The target is RsbS, a negative regulator of sigma-B from Gammaproteobacteria.

Target sequence: MEQAIPINRLKQALIVSFQVDLSLSLLATFEMTLLSRLSEEGIKGVLIDLSGLKTCGCDELMGLLALAKAVEMMGRHCVFVGLRPGLVMGMLDVGMDTSEMVSVASLEQGMELL

Starting nanobody sequence: QLQLVETGGGLVKPGGSLRLSCVVSGFLSDDDSLAWVRQAPGKELEWVSDIDTGSGTAYYADSVKGRFTISTDNAKNTLYLQMSSLKPEDTAVYYCARLTIPNGRVHLYWGQGTQVTVSS

This is the structural model for those sequences.
């Protein structure tokens, strides 16, 4: 167990920050933990803080979208926080449909959506 | 309606300096981010730097760190890129970009660009 992405709870939300380079293996481990935590009573969704990522690989970006879809399939909201222009530029370069993302500038704004 | 207009490009010798400006119309909120991206001949777009308009936190690509400085003048709705110690590899069209997220939807807008040429 070399790395774990901590999942913190605040009221009706789970809060996650990616502070290191994102990898597919890290995402896979994290997804299992996150989906388990989303079953907790009173949880409405997850806020995924991306403000620490300036760029990300295509496979990892697609993995984040797939994770968001999995959260939505559980009947919970997935909101991205703090997207930076370099990350968005990378998404557009590989042809991702950014309209599928729900995004806000701050954790406070994300809490208001839940 | 949202427009970004870059100025300040030109021809400069290696080791020289330039300051790029970008006037942003229709500035919407402190939640926006402003960025500089560039495209060298025959290359893909490369992110250079970005700044959070609310906090003023700035970020740089490794290739320009220590040589370029991004800043804003909110009173003039203007984004700047101060470039120093310029190298031939910095030759590119430089674009100003704006990231907005109205109603949770991501929008990225670009200007027309300004040419920077670093050559003997």
């Amino acid at each position: 167990m070399e790395q774990a992405i901590p999942i913190n709870r605040l009221k009706q939300a789970l809060i996650v920050s990616f502070q290191v380079d994102l990898s597919l293996s890290l995402l896979a481990t994290f997804e299992m933990t996150l989906l388990s935590r989303l079953s907790e009573e009173g949880i409405k969704g997850v806020l995924i803080d991306l403000s620490g990522l300036k760029t990300c690989g295509c496979d990892e970006l697609m993995g984040l979208l797939a994770l968001a879809k999995a959260v939505e399939m559980m009947g919970r909201h997935c909101v991205f926080v703090g997207l930076r222009p370099g990350l968005v530029m990378g998404m557009l370069d590989v042809g991702m449909d950014t309209s599928e993302m729900v995004s806000v500038a701050s954790l406070e704004q994300g809490m208001e959506l839940l | 309606q949202l427009q970004l207009v870059e100025t300040g490009g030109g021809l400069v010798k290696p080791g020289g300096s330039l300051r790029l400006s970008c006037v942003v119309s229709g500035f919407l909120s402190d939640d926006d981010s402003l960025a500089w991206v560039r495209q060298a001949p025959g290359k893909e777009l490369e992110w250079v730097s970005d700044i959070d308009t609310g906090s003023g936190t700035a970020y740089y690509a490794d290739s320009v760190k220590g040589r370029f400085t991004i800043s804003t003048d909110n009173a003039k709705n203007t984004l700047y890129l101060q470039m120093s110690s310029l190298k031939p590899e910095d030759t590119a069209v430089y674009y100003c970009a704006r990231l907005t997220i109205p109603n949770g939807r991501v929008h990225l807008y670009w200007g027309q660009g300004t040419q920077v040429t670093v050559s003997s």

All structures and binding outcomes here come from computed models of the complex, not from measurements.

## Candidate 1: Tyr59Pro

Tyr59Pro, in the binder's CDR2, reduces predicted binding. The tyrosine rests against target Arg84, whereas the proline variant cannot be placed on the target with confidence. Proline probably removes an aromatic support for the arginine and may also distort the backbone. The starting sequence remains the working design.

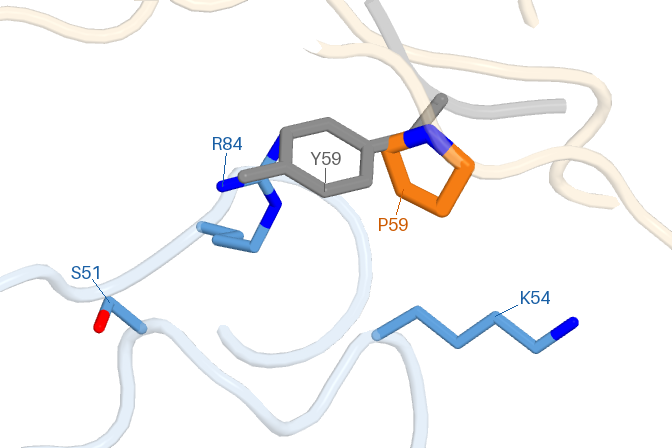
Tyr59Pro is shown with the old side chain in gray, the new one in orange, and target Ser51, Lys54 and Arg84 in blue. These views use one predicted model apiece and draw its polar contacts as dashes; the text counts only contacts that most of the models share.

## Candidate 2: Val106Asp

With Val106Asp in CDR3, the nanobody is far less likely to bind, by the model. The valine makes a hydrophobic contact with target Val88, and with aspartate no reliable complex emerges. The likely cost is burying a charge against a nonpolar surface, so valine stays.

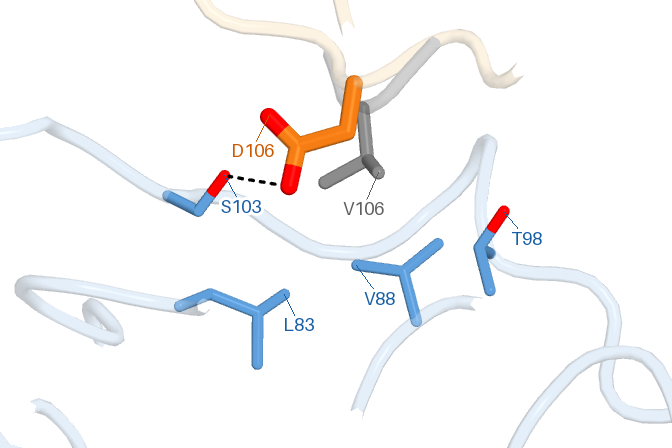
Val106Asp is shown with target Leu83, Val88, Thr98 and Ser103.

## Candidate 3: Ile101Leu

The CDR3 mutation Ile101Leu is predicted to be helpful. Both isomers lie along target Ser103, Val104 and Ala105, but binder Val106 now also reaches target Leu83. Moving the side chain's branch point may let the loop settle differently. Leu101 enters the working design.

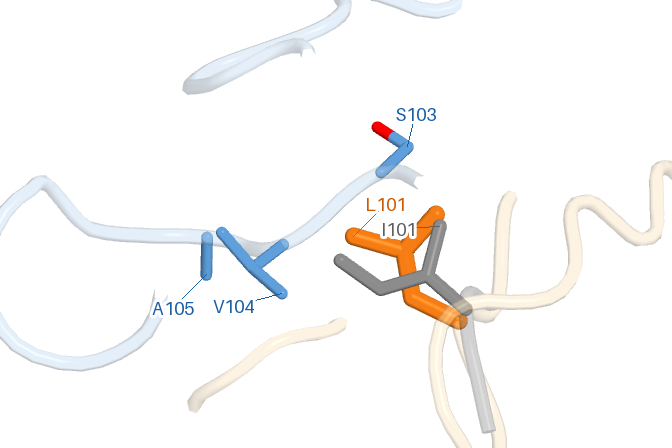
Ile101Leu appears beside target Ser103, Val104 and Ala105.

## Candidate 4: Leu108Asp

Leu108Asp, near the end of CDR3, leaves predicted binding about the same. Leucine touches target Val88, Met89 and Leu92, while aspartate keeps only Leu92. Other contacts shift: binder Leu99 trades target Arg84 for Met89, binder Leu101 trades target Ser103 for Leu83 and Thr98, and binder Leu45 leaves Met89. These gains and losses may cancel, and the mutation is not kept.

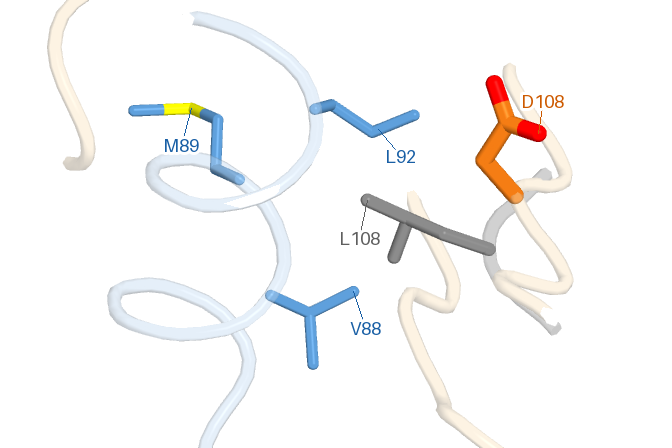
Leu108Asp is drawn with target Val88, Met89 and Leu92.

## Candidate 5: Val106Pro

Val106Pro in CDR3 is predicted to be harmless, though it brings no advantage. Proline preserves valine's contacts with target Leu83 and Val88 and adds Thr98. Binder Arg105 gains a hydrogen bond to the backbone of target Ser99, while framework Leu45 and Trp47 lose target Met89 and Lys54, respectively. Set beside the aspartate result, this suggests that nonpolar character matters more here than exact shape. The working design keeps valine.

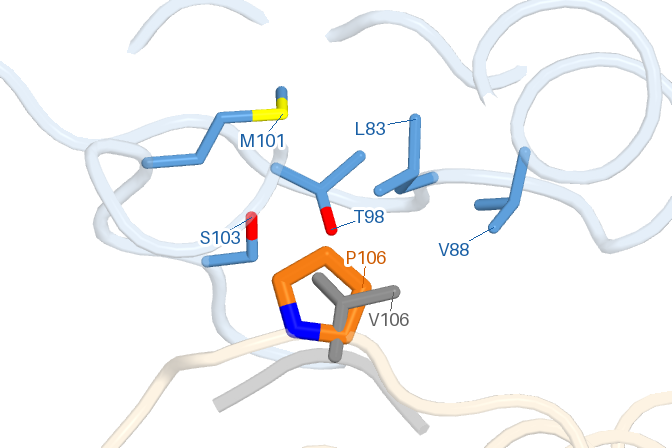
Val106Pro is shown among target Leu83, Val88, Thr98, Met101 and Ser103.

## Candidate 6: Gly104Pro

Predicted binding is reduced by Gly104Pro in CDR3. Glycine forms a backbone-to-backbone hydrogen bond with target Ser103, whereas proline only grazes target Thr98, Ser99 and Met101. Binder Leu101 also loses target Ser103 and Val104, and binder Leu45 loses Met89. Proline is rigid and has no amide hydrogen, which plausibly disrupts the backbone pairing. The mutation is dropped.

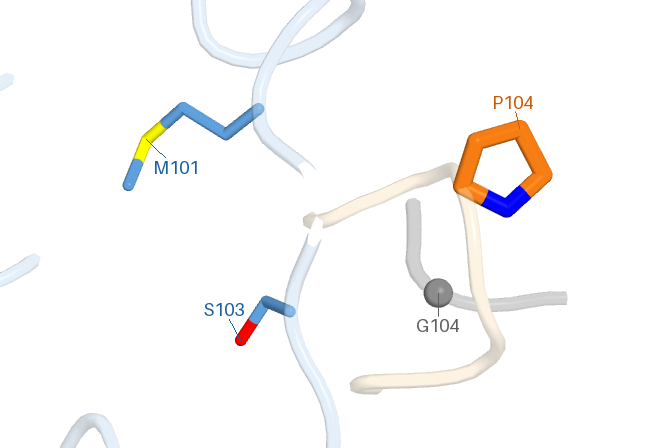
Gly104Pro appears with target Met101 and Ser103.

## Candidate 7: Leu108Ile

Leu108Ile in CDR3 makes binding less likely, by the model. Isoleucine holds on to target Val88 but loses Met89 and Leu92, although binder Val106 gains target Thr98. The tolerated aspartate still touched Leu92, so reaching that residue may matter more than hydrophobicity alone. Leucine is retained.

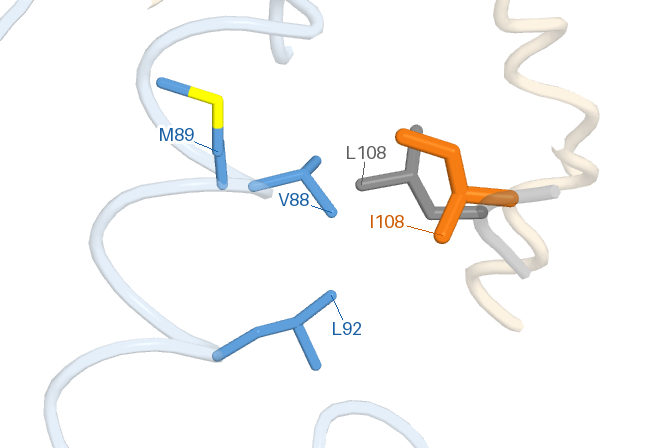
Leu108Ile is shown beside target Val88, Met89 and Leu92.

## Candidate 8: Leu108Met

With Leu108Met at the same position, predicted binding is essentially unchanged. Methionine meets target Val88 and Leu92 as leucine does, and exchanges Met89 for Pro85. This fits the inference that contact with Leu92 is what counts here. The working design stays as it is.

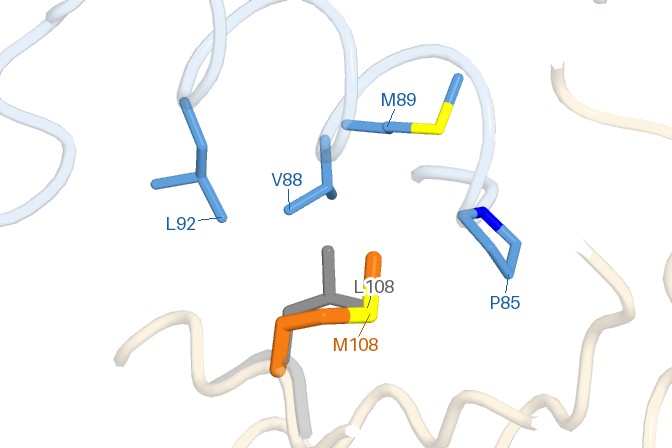
Leu108Met is drawn with target Pro85, Val88, Met89 and Leu92.

## Candidate 9: Arg105Thr

The CDR3 mutation Arg105Thr is predicted to be neutral. Arginine only brushes target Ser99 in the working design, and threonine finds no lasting contact, so there seems to be little to lose. Binder Leu45 also slips away from target Met89 without evident cost. Arginine remains.

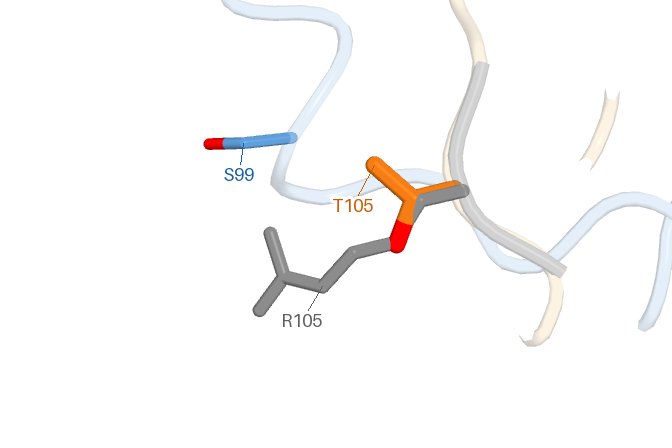
Arg105Thr appears with target Ser99.

## Candidate 10: Leu99Ile

Leu99Ile, near the start of CDR3, greatly reduces predicted binding. Leucine nestles against target Arg84, Pro85 and Val88, but the isoleucine variant has no dependable placement. Branching next to the backbone may fit this spot poorly, though there are no new contacts to confirm it. The mutation is set aside.

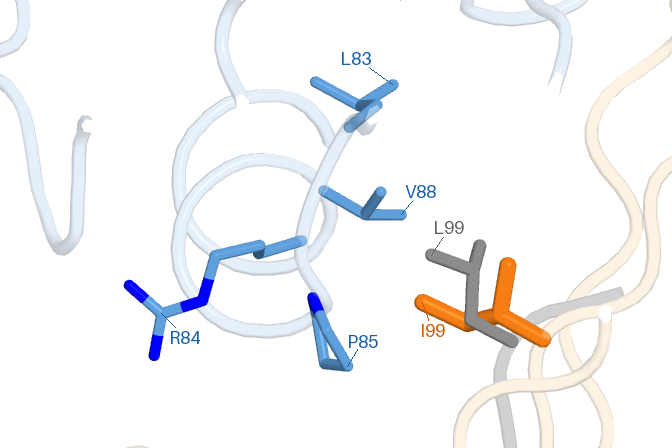
Leu99Ile is shown with target Leu83, Arg84, Pro85 and Val88.

## Candidate 11: Asp50Trp

In CDR2, Asp50Trp is predicted to be very harmful. Aspartate forms a salt bridge with target Arg84 and touches Pro85, and with tryptophan the model finds no convincing arrangement. The large neutral ring cannot make that ion pair and may crowd the site. Aspartate stays.

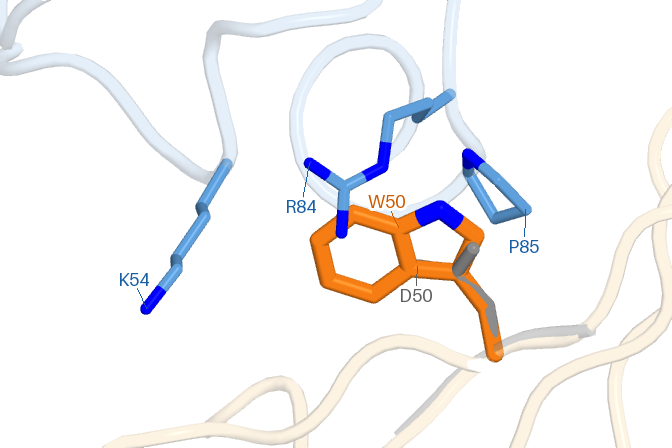
The Asp50Trp variant is laid onto the working design's pose, with target Lys54, Arg84 and Pro85.

## Candidate 12: Asp50Lys

Asp50Lys reverses the charge at this position and makes the nanobody much less likely to bind, by the model. A positive side chain replaces the partner of target Arg84, and the binding geometry again becomes uncertain. Repulsion may contribute, but loss of the salt bridge is the simplest explanation for both replacements. Asp50 is kept.

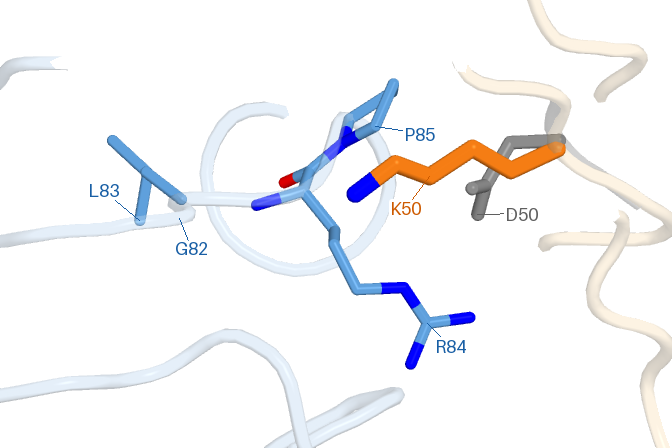
The Asp50Lys variant is overlaid on the working design's pose, with target Gly82, Leu83, Arg84 and Pro85.

## Candidate 13: Gly104Tyr

Gly104Tyr in CDR3 improves predicted binding. Unlike proline, tyrosine preserves the backbone hydrogen bond with target Ser103, and it adds contact with target Val104 and Leu113. Binder Arg105 gains a hydrogen bond to the backbone of target Ser99, while binder Val106 loses target Leu83. The benefit probably comes from covering nonpolar surface that glycine cannot reach. Tyr104 joins Leu101 in the working design.

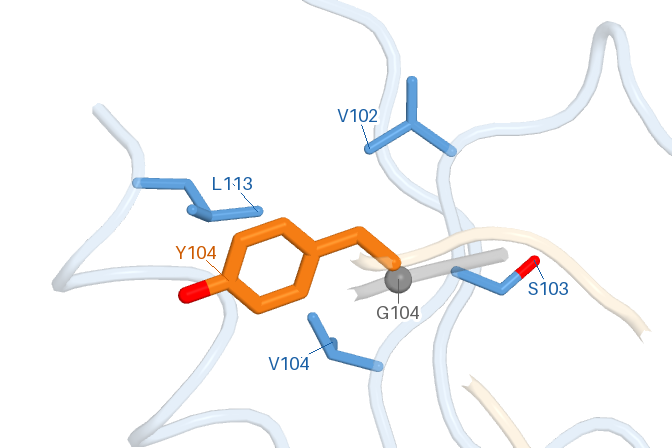
Gly104Tyr is drawn with target Val102, Ser103, Val104 and Leu113.

## Candidate 14: Leu101Asp

With Leu101Asp in CDR3, predicted binding falls sharply. Leucine lies against target Ser103, Val104 and Ala105, which aspartate only skims. A short, charged side chain presumably gives up hydrophobic contact and finds no positive partner in return. The working design does not change.

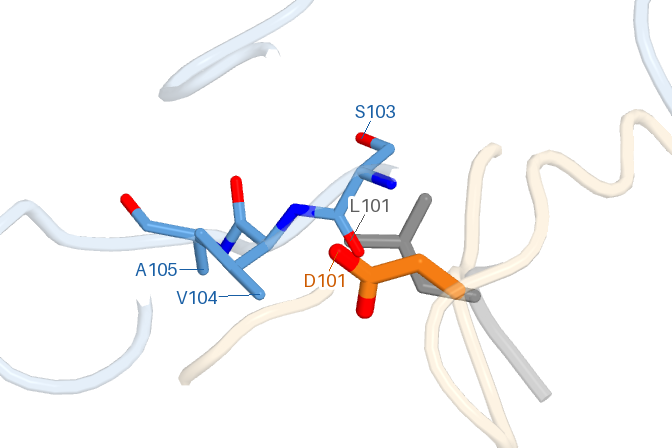
Leu101Asp appears beside target Ser103, Val104 and Ala105.

## Candidate 15: Leu99Phe

The CDR3 mutation Leu99Phe is predicted to be strongly harmful. Phenylalanine touches target Pro85 and Val88, just as leucine now does. Binder Leu108 loses target Val88, while binder Arg105 gains target Met101 and Val102. The ring may displace its neighbor, but the contacts alone do not explain so large a drop. Leucine stays.

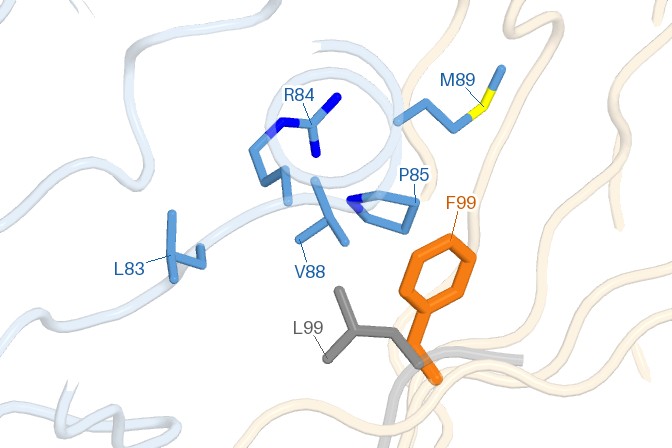
Leu99Phe is shown among target Leu83, Arg84, Pro85, Val88 and Met89.

## Candidate 16: Leu101Ile

Leu101Ile restores the starting residue in CDR3, and the nanobody is more likely to bind, by the model. Contacts with target Ser103, Val104 and Ala105 persist, while binder Arg105 gains target Val102 and binder Val106 recovers target Leu83. Leucine was favored alongside binder Gly104, so the preferred isomer may depend on the rest of the loop. In both comparisons, the favored version brings Val106 against Leu83. Ile101 is carried forward.

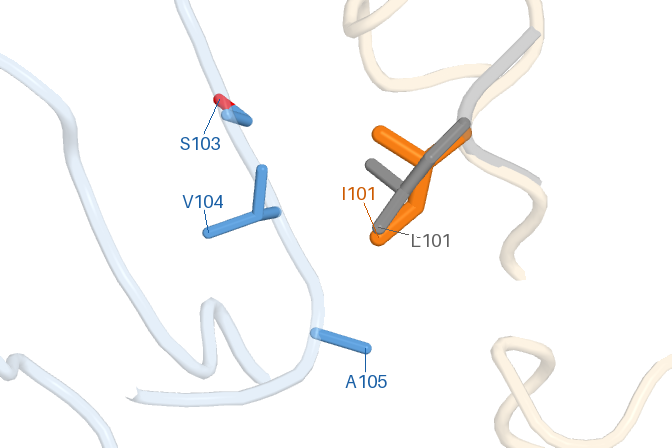
Leu101Ile is drawn with target Ser103, Val104 and Ala105.

## The resulting design

The best design overall is: QLQLVETGGGLVKPGGSLRLSCVVSGFLSDDDSLAWVRQAPGKELEWVSDIDTGSGTAYYADSVKGRFTISTDNAKNTLYLQMSSLKPEDTAVYYCARLTIPNYRVHLYWGQGTQVTVSS

Because the changes at position 101 cancel, it differs from the start only by Gly104Tyr. Its predicted binding is greatly improved over the start, and its interface is modelled with moderate confidence.

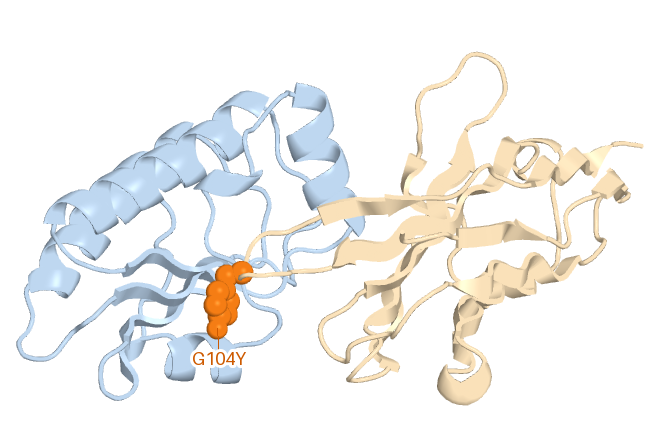
The whole final complex shows the target in pale blue and the binder in pale orange, with the Gly104Tyr side chain as orange spheres.

## What RsbS wants from a binder

Around target Arg84 and Pro85, the predictions favor an aspartate at binder position 50 for the salt bridge, supported by Tyr59 and Leu99. Position 99 appears to need leucine's shape, since both isoleucine and phenylalanine fare far worse.

Along target Ser103 to Ala105, they favor an aliphatic side chain at binder position 101, with the choice of isomer apparently depending on its neighbors. At binder position 104 they favor tyrosine, which keeps the backbone hydrogen bond while covering target Val104 and Leu113.

Facing the target helix that bears Val88, Met89 and Leu92, binder position 106 suits a small nonpolar residue, valine or proline. Position 108 accepts varied side chains, and those tolerated all reach Leu92. Position 105 tolerates threonine, though this was tested only before Tyr104 was present.

The predictions argue against tryptophan or lysine at binder position 50, aspartate at 101 or 106, proline at 59 or 104, and treating isoleucine as a safe substitute for leucine at 99 or 108.